# Mutating a minibinder against a tyrosine phosphatase domain

The target was a tyrosine specific protein phosphatases domain-containing protein from Actinomycetota, possibly just one domain of it.

Target sequence: MNQPFNTNGGIHEIPLPSGTGRLWLCGKHYIGPNVEEVLANCDNAIAVCLVQEHELIDRYPSYIEWHETHAGTRGVWNPIDDLSYPEFDEIFEFVTTLTDHLNNGQSLVVHCAAGIGRAGTTATALLMMLGMNATDALTHVREHRPMAGPEAGTQRQFIENLAVHLDGHN

Starting binder: MKTIEEDAEELVEKLMKIFEKNKNNPDYIKKTHKEMLKAMKKFFKKYGLKVPEEKVKKINSDLTVEEIFRVFISIVYSQI

All structures, and all judgments of whether a mutation strengthened, weakened or preserved binding, were computed rather than measured.

## 1. E66Q

In the starting binder, the first baseline, E66 on helix 4 formed a salt bridge with target R142. Predicted affinity fell sharply with E66Q. The glutamine only grazed target R142 and P146. Since it is similar in size to glutamate but neutral, the lost charge was the likely cause.

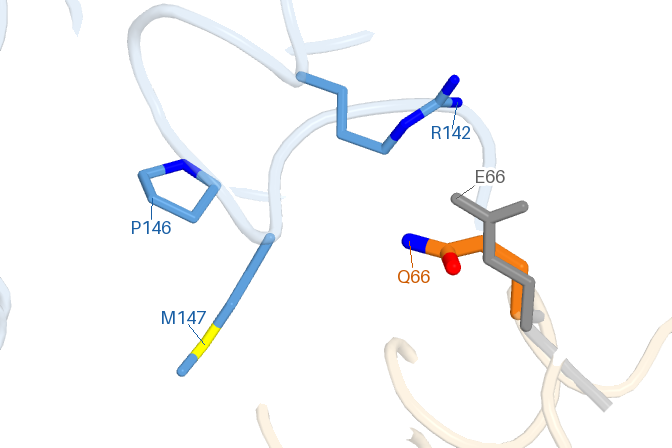
E66Q near target R142, P146 and M147, with the old side chain gray, the new one orange and target residues blue. Only one of the repeated predictions is pictured each time, with dashes for its possible hydrogen bonds; the text counts only contacts that most of the models share.

## 2. R70Q

Binder R70, on helix 4, lay against target I116, M147 and G149 through E151, hydrogen bonding to the M147 and P150 backbone despite the nearby positive charge of R142. The R70Q mutant greatly underperformed in silico and could not be placed reliably on the target. Glutamine probably lacked the reach and the array of donors that let arginine engage this loop's carbonyls.

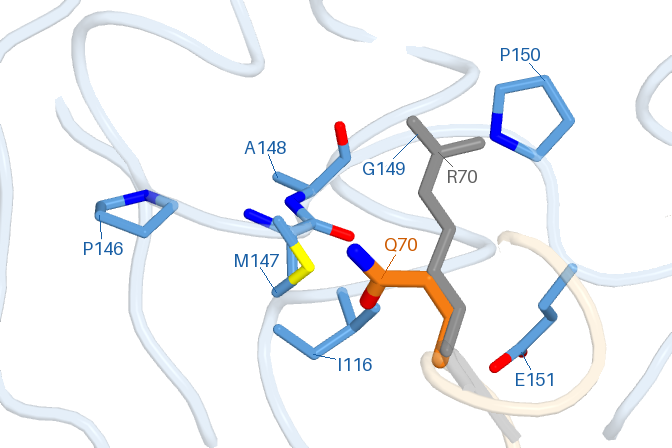
R70Q superimposed on the baseline pose, with target I116 and P146 through E151.

## 3. E5D, L63Y, F69V and R70L

Binder E5 brushed target F5 and T7, L63 rested on target A152, F69 on target M147, and R70 bonded to the M147 loop. Replacing all four was expected to reduce affinity severely. No dependable binding mode emerged. Leucine cannot supply arginine's side-chain hydrogen bonds, making R70L a plausible culprit, though it was not isolated.

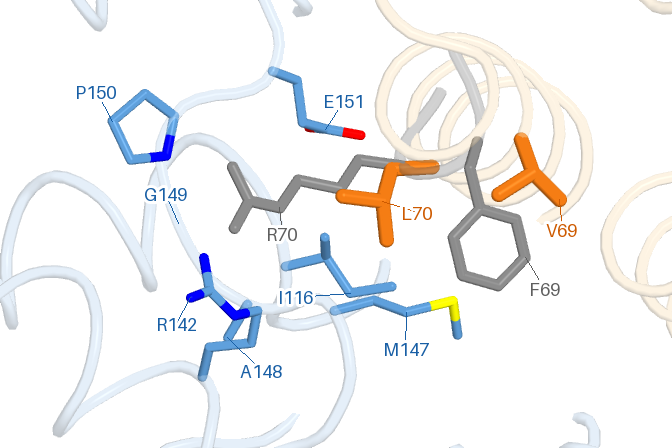
R70L and F69V with target I116, R142 and M147 through E151.

## 4. Y77Q

The ring of binder Y77, late in helix 4, lay against target G9, A114 and I116. Y77Q was predicted to be harmful. The binder adopted a different pose, with glutamine touching target T7, N8 and H29 and hydrogen bonding to the T7 backbone. These contacts apparently could not replace an aromatic ring on a nonpolar patch.

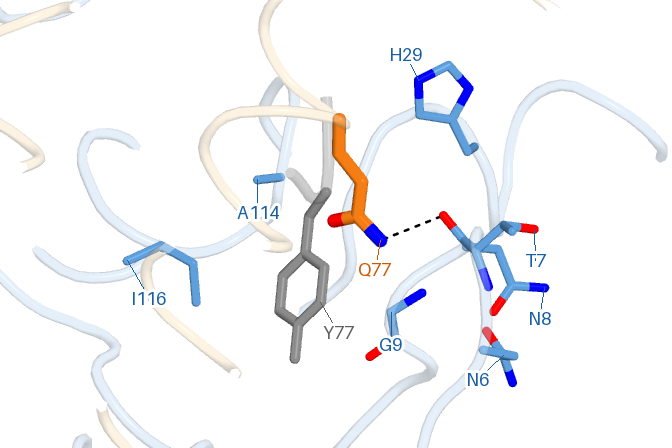
Y77Q among target T7, N8, G9, H29, A114 and I116.

## 5. E5D, M16Y, V71M and I73V

On binder helix 1, E5 skimmed target F5 and T7, while M16 had no consistent partner. On helix 4, V71 touched target L83 and E151, and I73 touched target I116. This mutant far outperformed the starting design in silico and became the baseline.

In a shifted pose, D5 formed a salt bridge with target R59 and Y16 met target M147. M71 kept valine's partners, V73 lightly touched target A114, and binder I75 reached target L83. The new charge pair and rearranged packing may both have helped, but no single mutation could be credited.

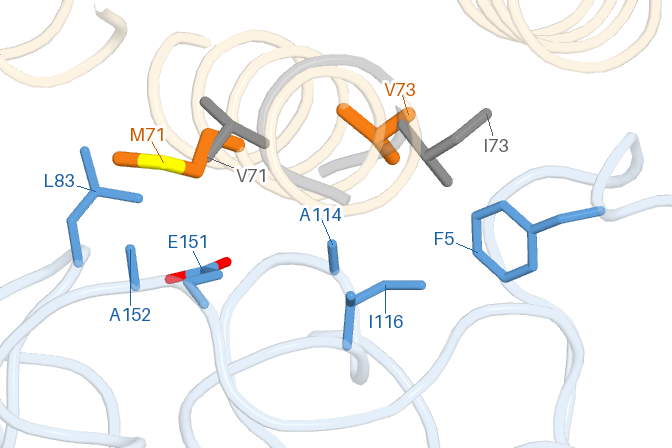
V71M and I73V with target L83, A114, I116 and E151.

## 6. K58I

Binder K58, on helix 3, leaned against target L83. Predicted affinity rose with K58I, which was carried forward. Isoleucine kept that contact, probably offering the leucine a better partner than a flexible, charged lysine. Nearby, binder K55 moved its salt bridge from target D82 to D81 and hydrogen bonded to the D82 backbone.

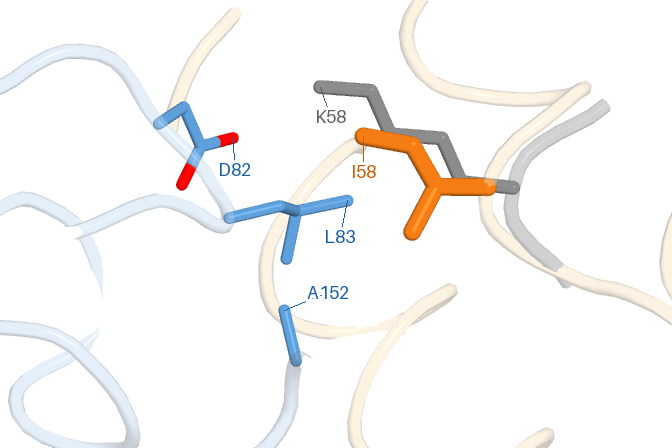
K58I beside target D82, L83 and A152.

## 7. F19M

Binder F19, on helix 1, now touched target M1. F19M was predicted to be harmless but offered no gain, so it was not retained. Methionine found no lasting partner, suggesting that the contact with the target's terminus contributed little.

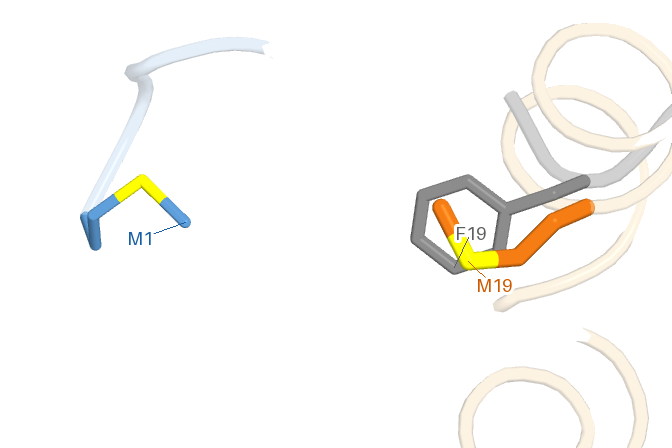
F19M with target M1.

## 8. D62E, I75L and V76I

Binder I75, on helix 4, contacted target L83, whereas binder V76 and loop residue D62 had no persistent contacts. The triple mutant was expected to be a stronger binder and became the baseline.

E62 and I76 remained unengaged, and L75 merely grazed target D82, so their own contacts did not explain the gain. The effect may have been indirect: binder I59 now met target L83, and binder S78 hydrogen bonded to target D82.

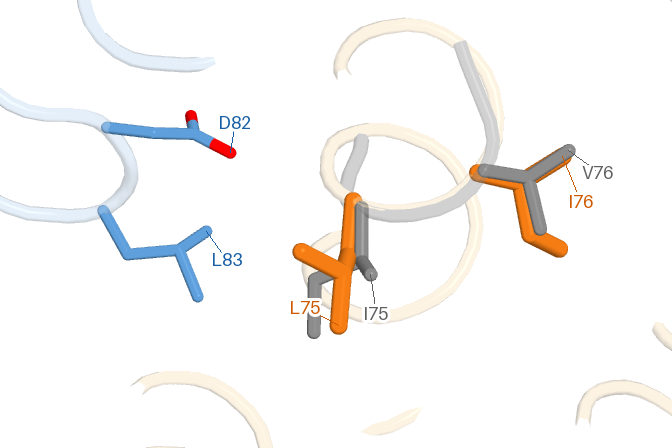
I75L and V76I with target D82 and L83.

## 9. E13N, F69Y and S74F

Binder S74, midway along helix 4, hydrogen bonded to target E151, F69 rested on target M147, and E13 had no regular partner. Together, the mutations were predicted to be very harmful.

The pose shifted, with F74 against target F5, A114 and I116, Y69 brushing target P4 and F5, and N13 unengaged. Binder I58 lost target L83. A bulky ring replacing a small hydrogen bond donor may have displaced the helix, although the other mutations could have contributed.

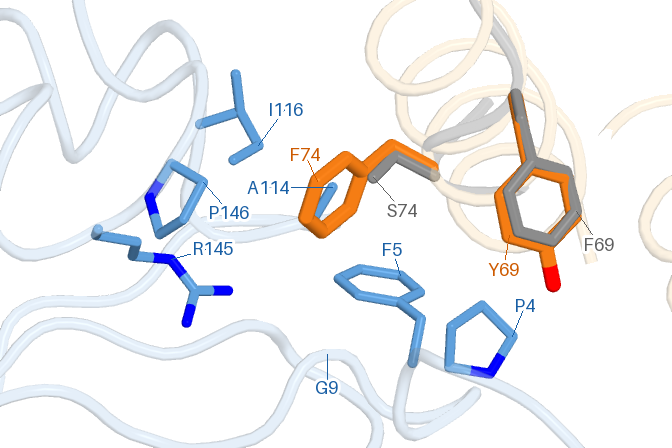
S74F and F69Y near target P4, F5, A114 and I116, with the old binder superimposed on the new pose.

## 10. E9K, Y16K, E66V and E67V

Binder E66 and E67 formed salt bridges with target R142 and R156, respectively. Binder E9 touched target T7, and Y16 no longer had a stable contact. Predicted affinity plunged for this mutant, and its placement was uncertain. Removing both salt bridges while adding two lysines probably left it poorly matched to the target's arginines.

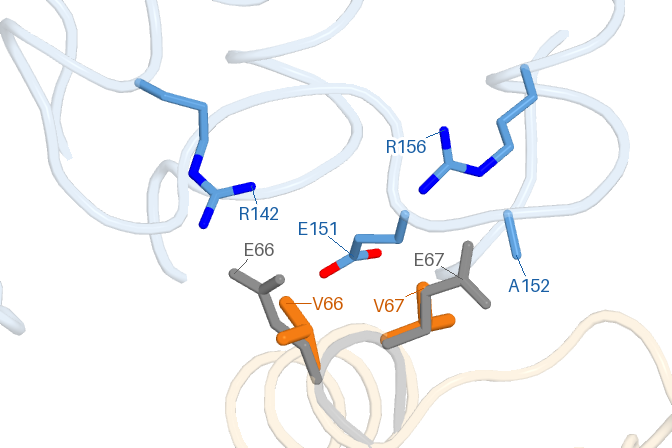
E66V and E67V superimposed on the baseline pose, with target R142, E151, A152 and R156.

## 11. Y77F

Binder Y77 now lay against target H29 and A114 and hydrogen bonded to the T7 backbone, while its own backbone bonded to target K28 and H29. Y77F roughly matched the baseline in silico and was not adopted. Phenylalanine lost the hydrogen bond to target T7 but touched T7 and A114 and kept its backbone bonds. Read alongside Y77Q, this suggested that the ring mattered more than the hydroxyl.

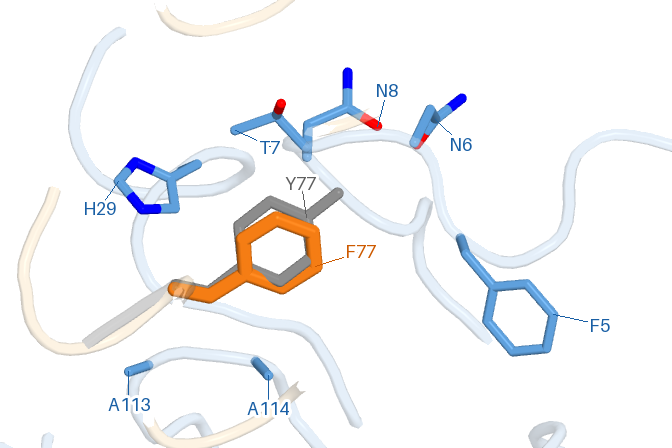
Y77F among target T7, H29, A113 and A114.

## 12. D5E, I58V, S78T and I80F

Binder D5 paired with target R59, I58 touched target L83, S78 hydrogen bonded to target E55 and D82, and terminal I80 rested on target H29. This combination was expected to give a much weaker binder.

V58 lost target L83, and T78 kept the hydrogen bond to target D82 but not to E55. E5 preserved the salt bridge, while F80 touched target H29 and R59. Lost packing and hydrogen bonding were plausible causes, but the mutations' effects could not be separated.

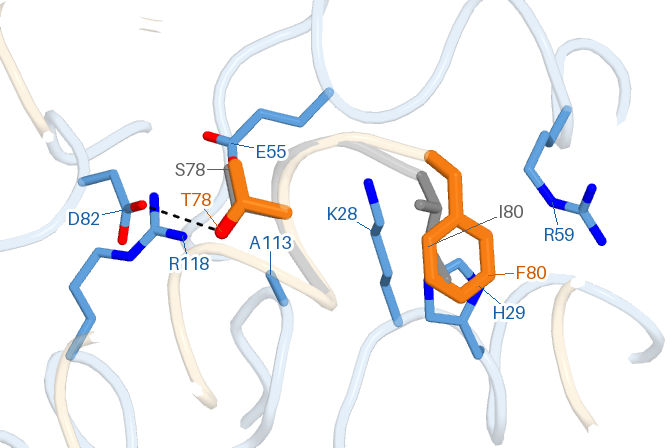
S78T and I80F with target K28, H29, E55, R59 and D82.

## 13. I59V

Binder I59, in the loop after helix 3, sat against target L83. The I59V mutant underperformed in silico. Valine made no sustained contact, and binder I58 also lost target L83. Removing one carbon apparently loosened this small hydrophobic cluster.

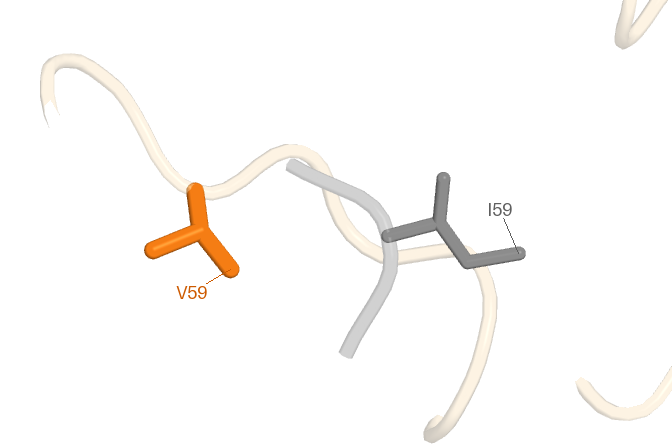
I59V with the old binder superimposed on the new pose and no target residue near enough to draw.

## 14. Y16Q, E67A and R70F

Binder E67 paired with target R156, R70 bonded to the backbone of target M147, G149 and P150, and Y16 was unengaged. These mutations were expected to reduce affinity greatly.

The binder shifted, leaving F70 against target G9, I116 and P146, A67 just reaching target M147, and Q16 without a partner. The new packing probably could not repay the lost salt bridge and hydrogen bonds.

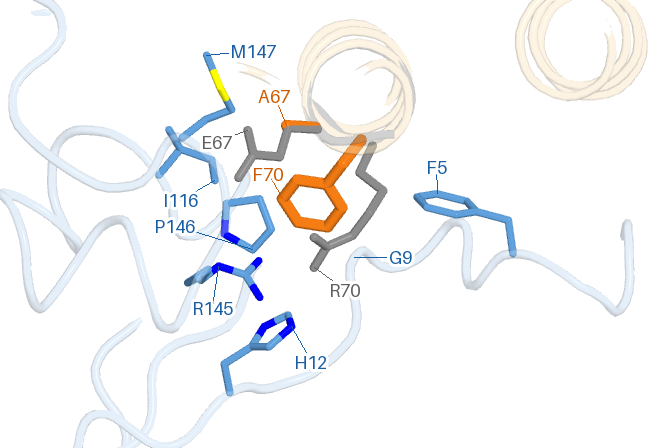
R70F and E67A near target G9, I116, P146 and M147, with the old binder superimposed on the new pose.

## 15. F69L

Binder F69, on helix 4, lay against target M147. Predicted affinity held about steady with F69L, and the baseline was kept. Leucine only brushed target M1, so the ring's contact with M147 appeared dispensable.

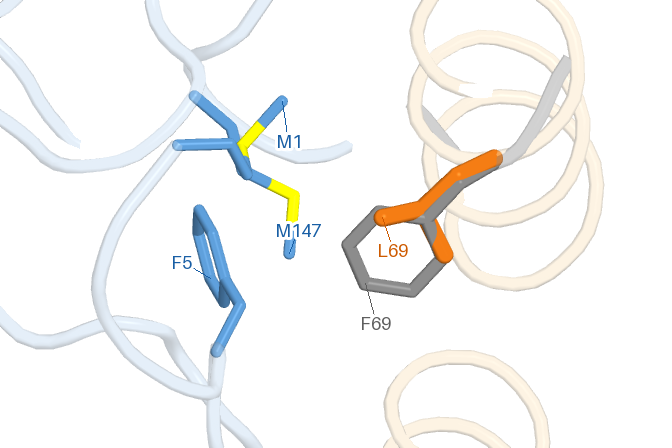
F69L with target M1, F5 and M147.

## The final design and what the target favors

The best design was mutant 8, which carried E5D, M16Y, K58I, D62E, V71M, I73V, I75L and V76I. It far outperformed the start in silico, and its interface was modelled with confidence.

Final binder: MKTIDEDAEELVEKLYKIFEKNKNNPDYIKKTHKEMLKAMKKFFKKYGLKVPEEKVKIINSELTVEEIFRMFVSLIYSQI

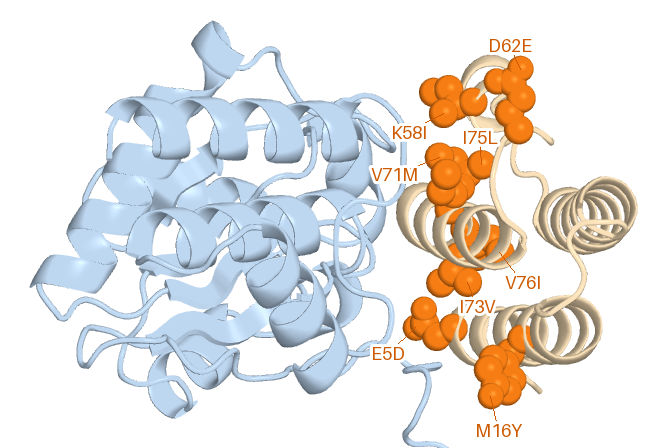
The final complex, with the target pale blue, the binder pale orange and side chains that differ from the start as orange spheres.

The predictions favored an interface built on binder helix 4, with arginine at 70 bonding to the target's M147–P150 backbone, an acid at 66 facing target R142, and an aromatic ring at 77 against target A114. They also favored isoleucines at binder positions 58 and 59, beside target L83.

Support was less direct for acids at binder positions 5 and 67, facing target R59 and R156, for methionine at 71, and for serines at 74 and 78 bonding to target carboxylates, because these changed only in combinations. Binder positions 19 and 69 each tolerated another hydrophobic residue.

The predictions argued against neutralizing binder E66, replacing R70, removing the ring at 77 or shortening I59, and more tentatively against adding bulk at 74.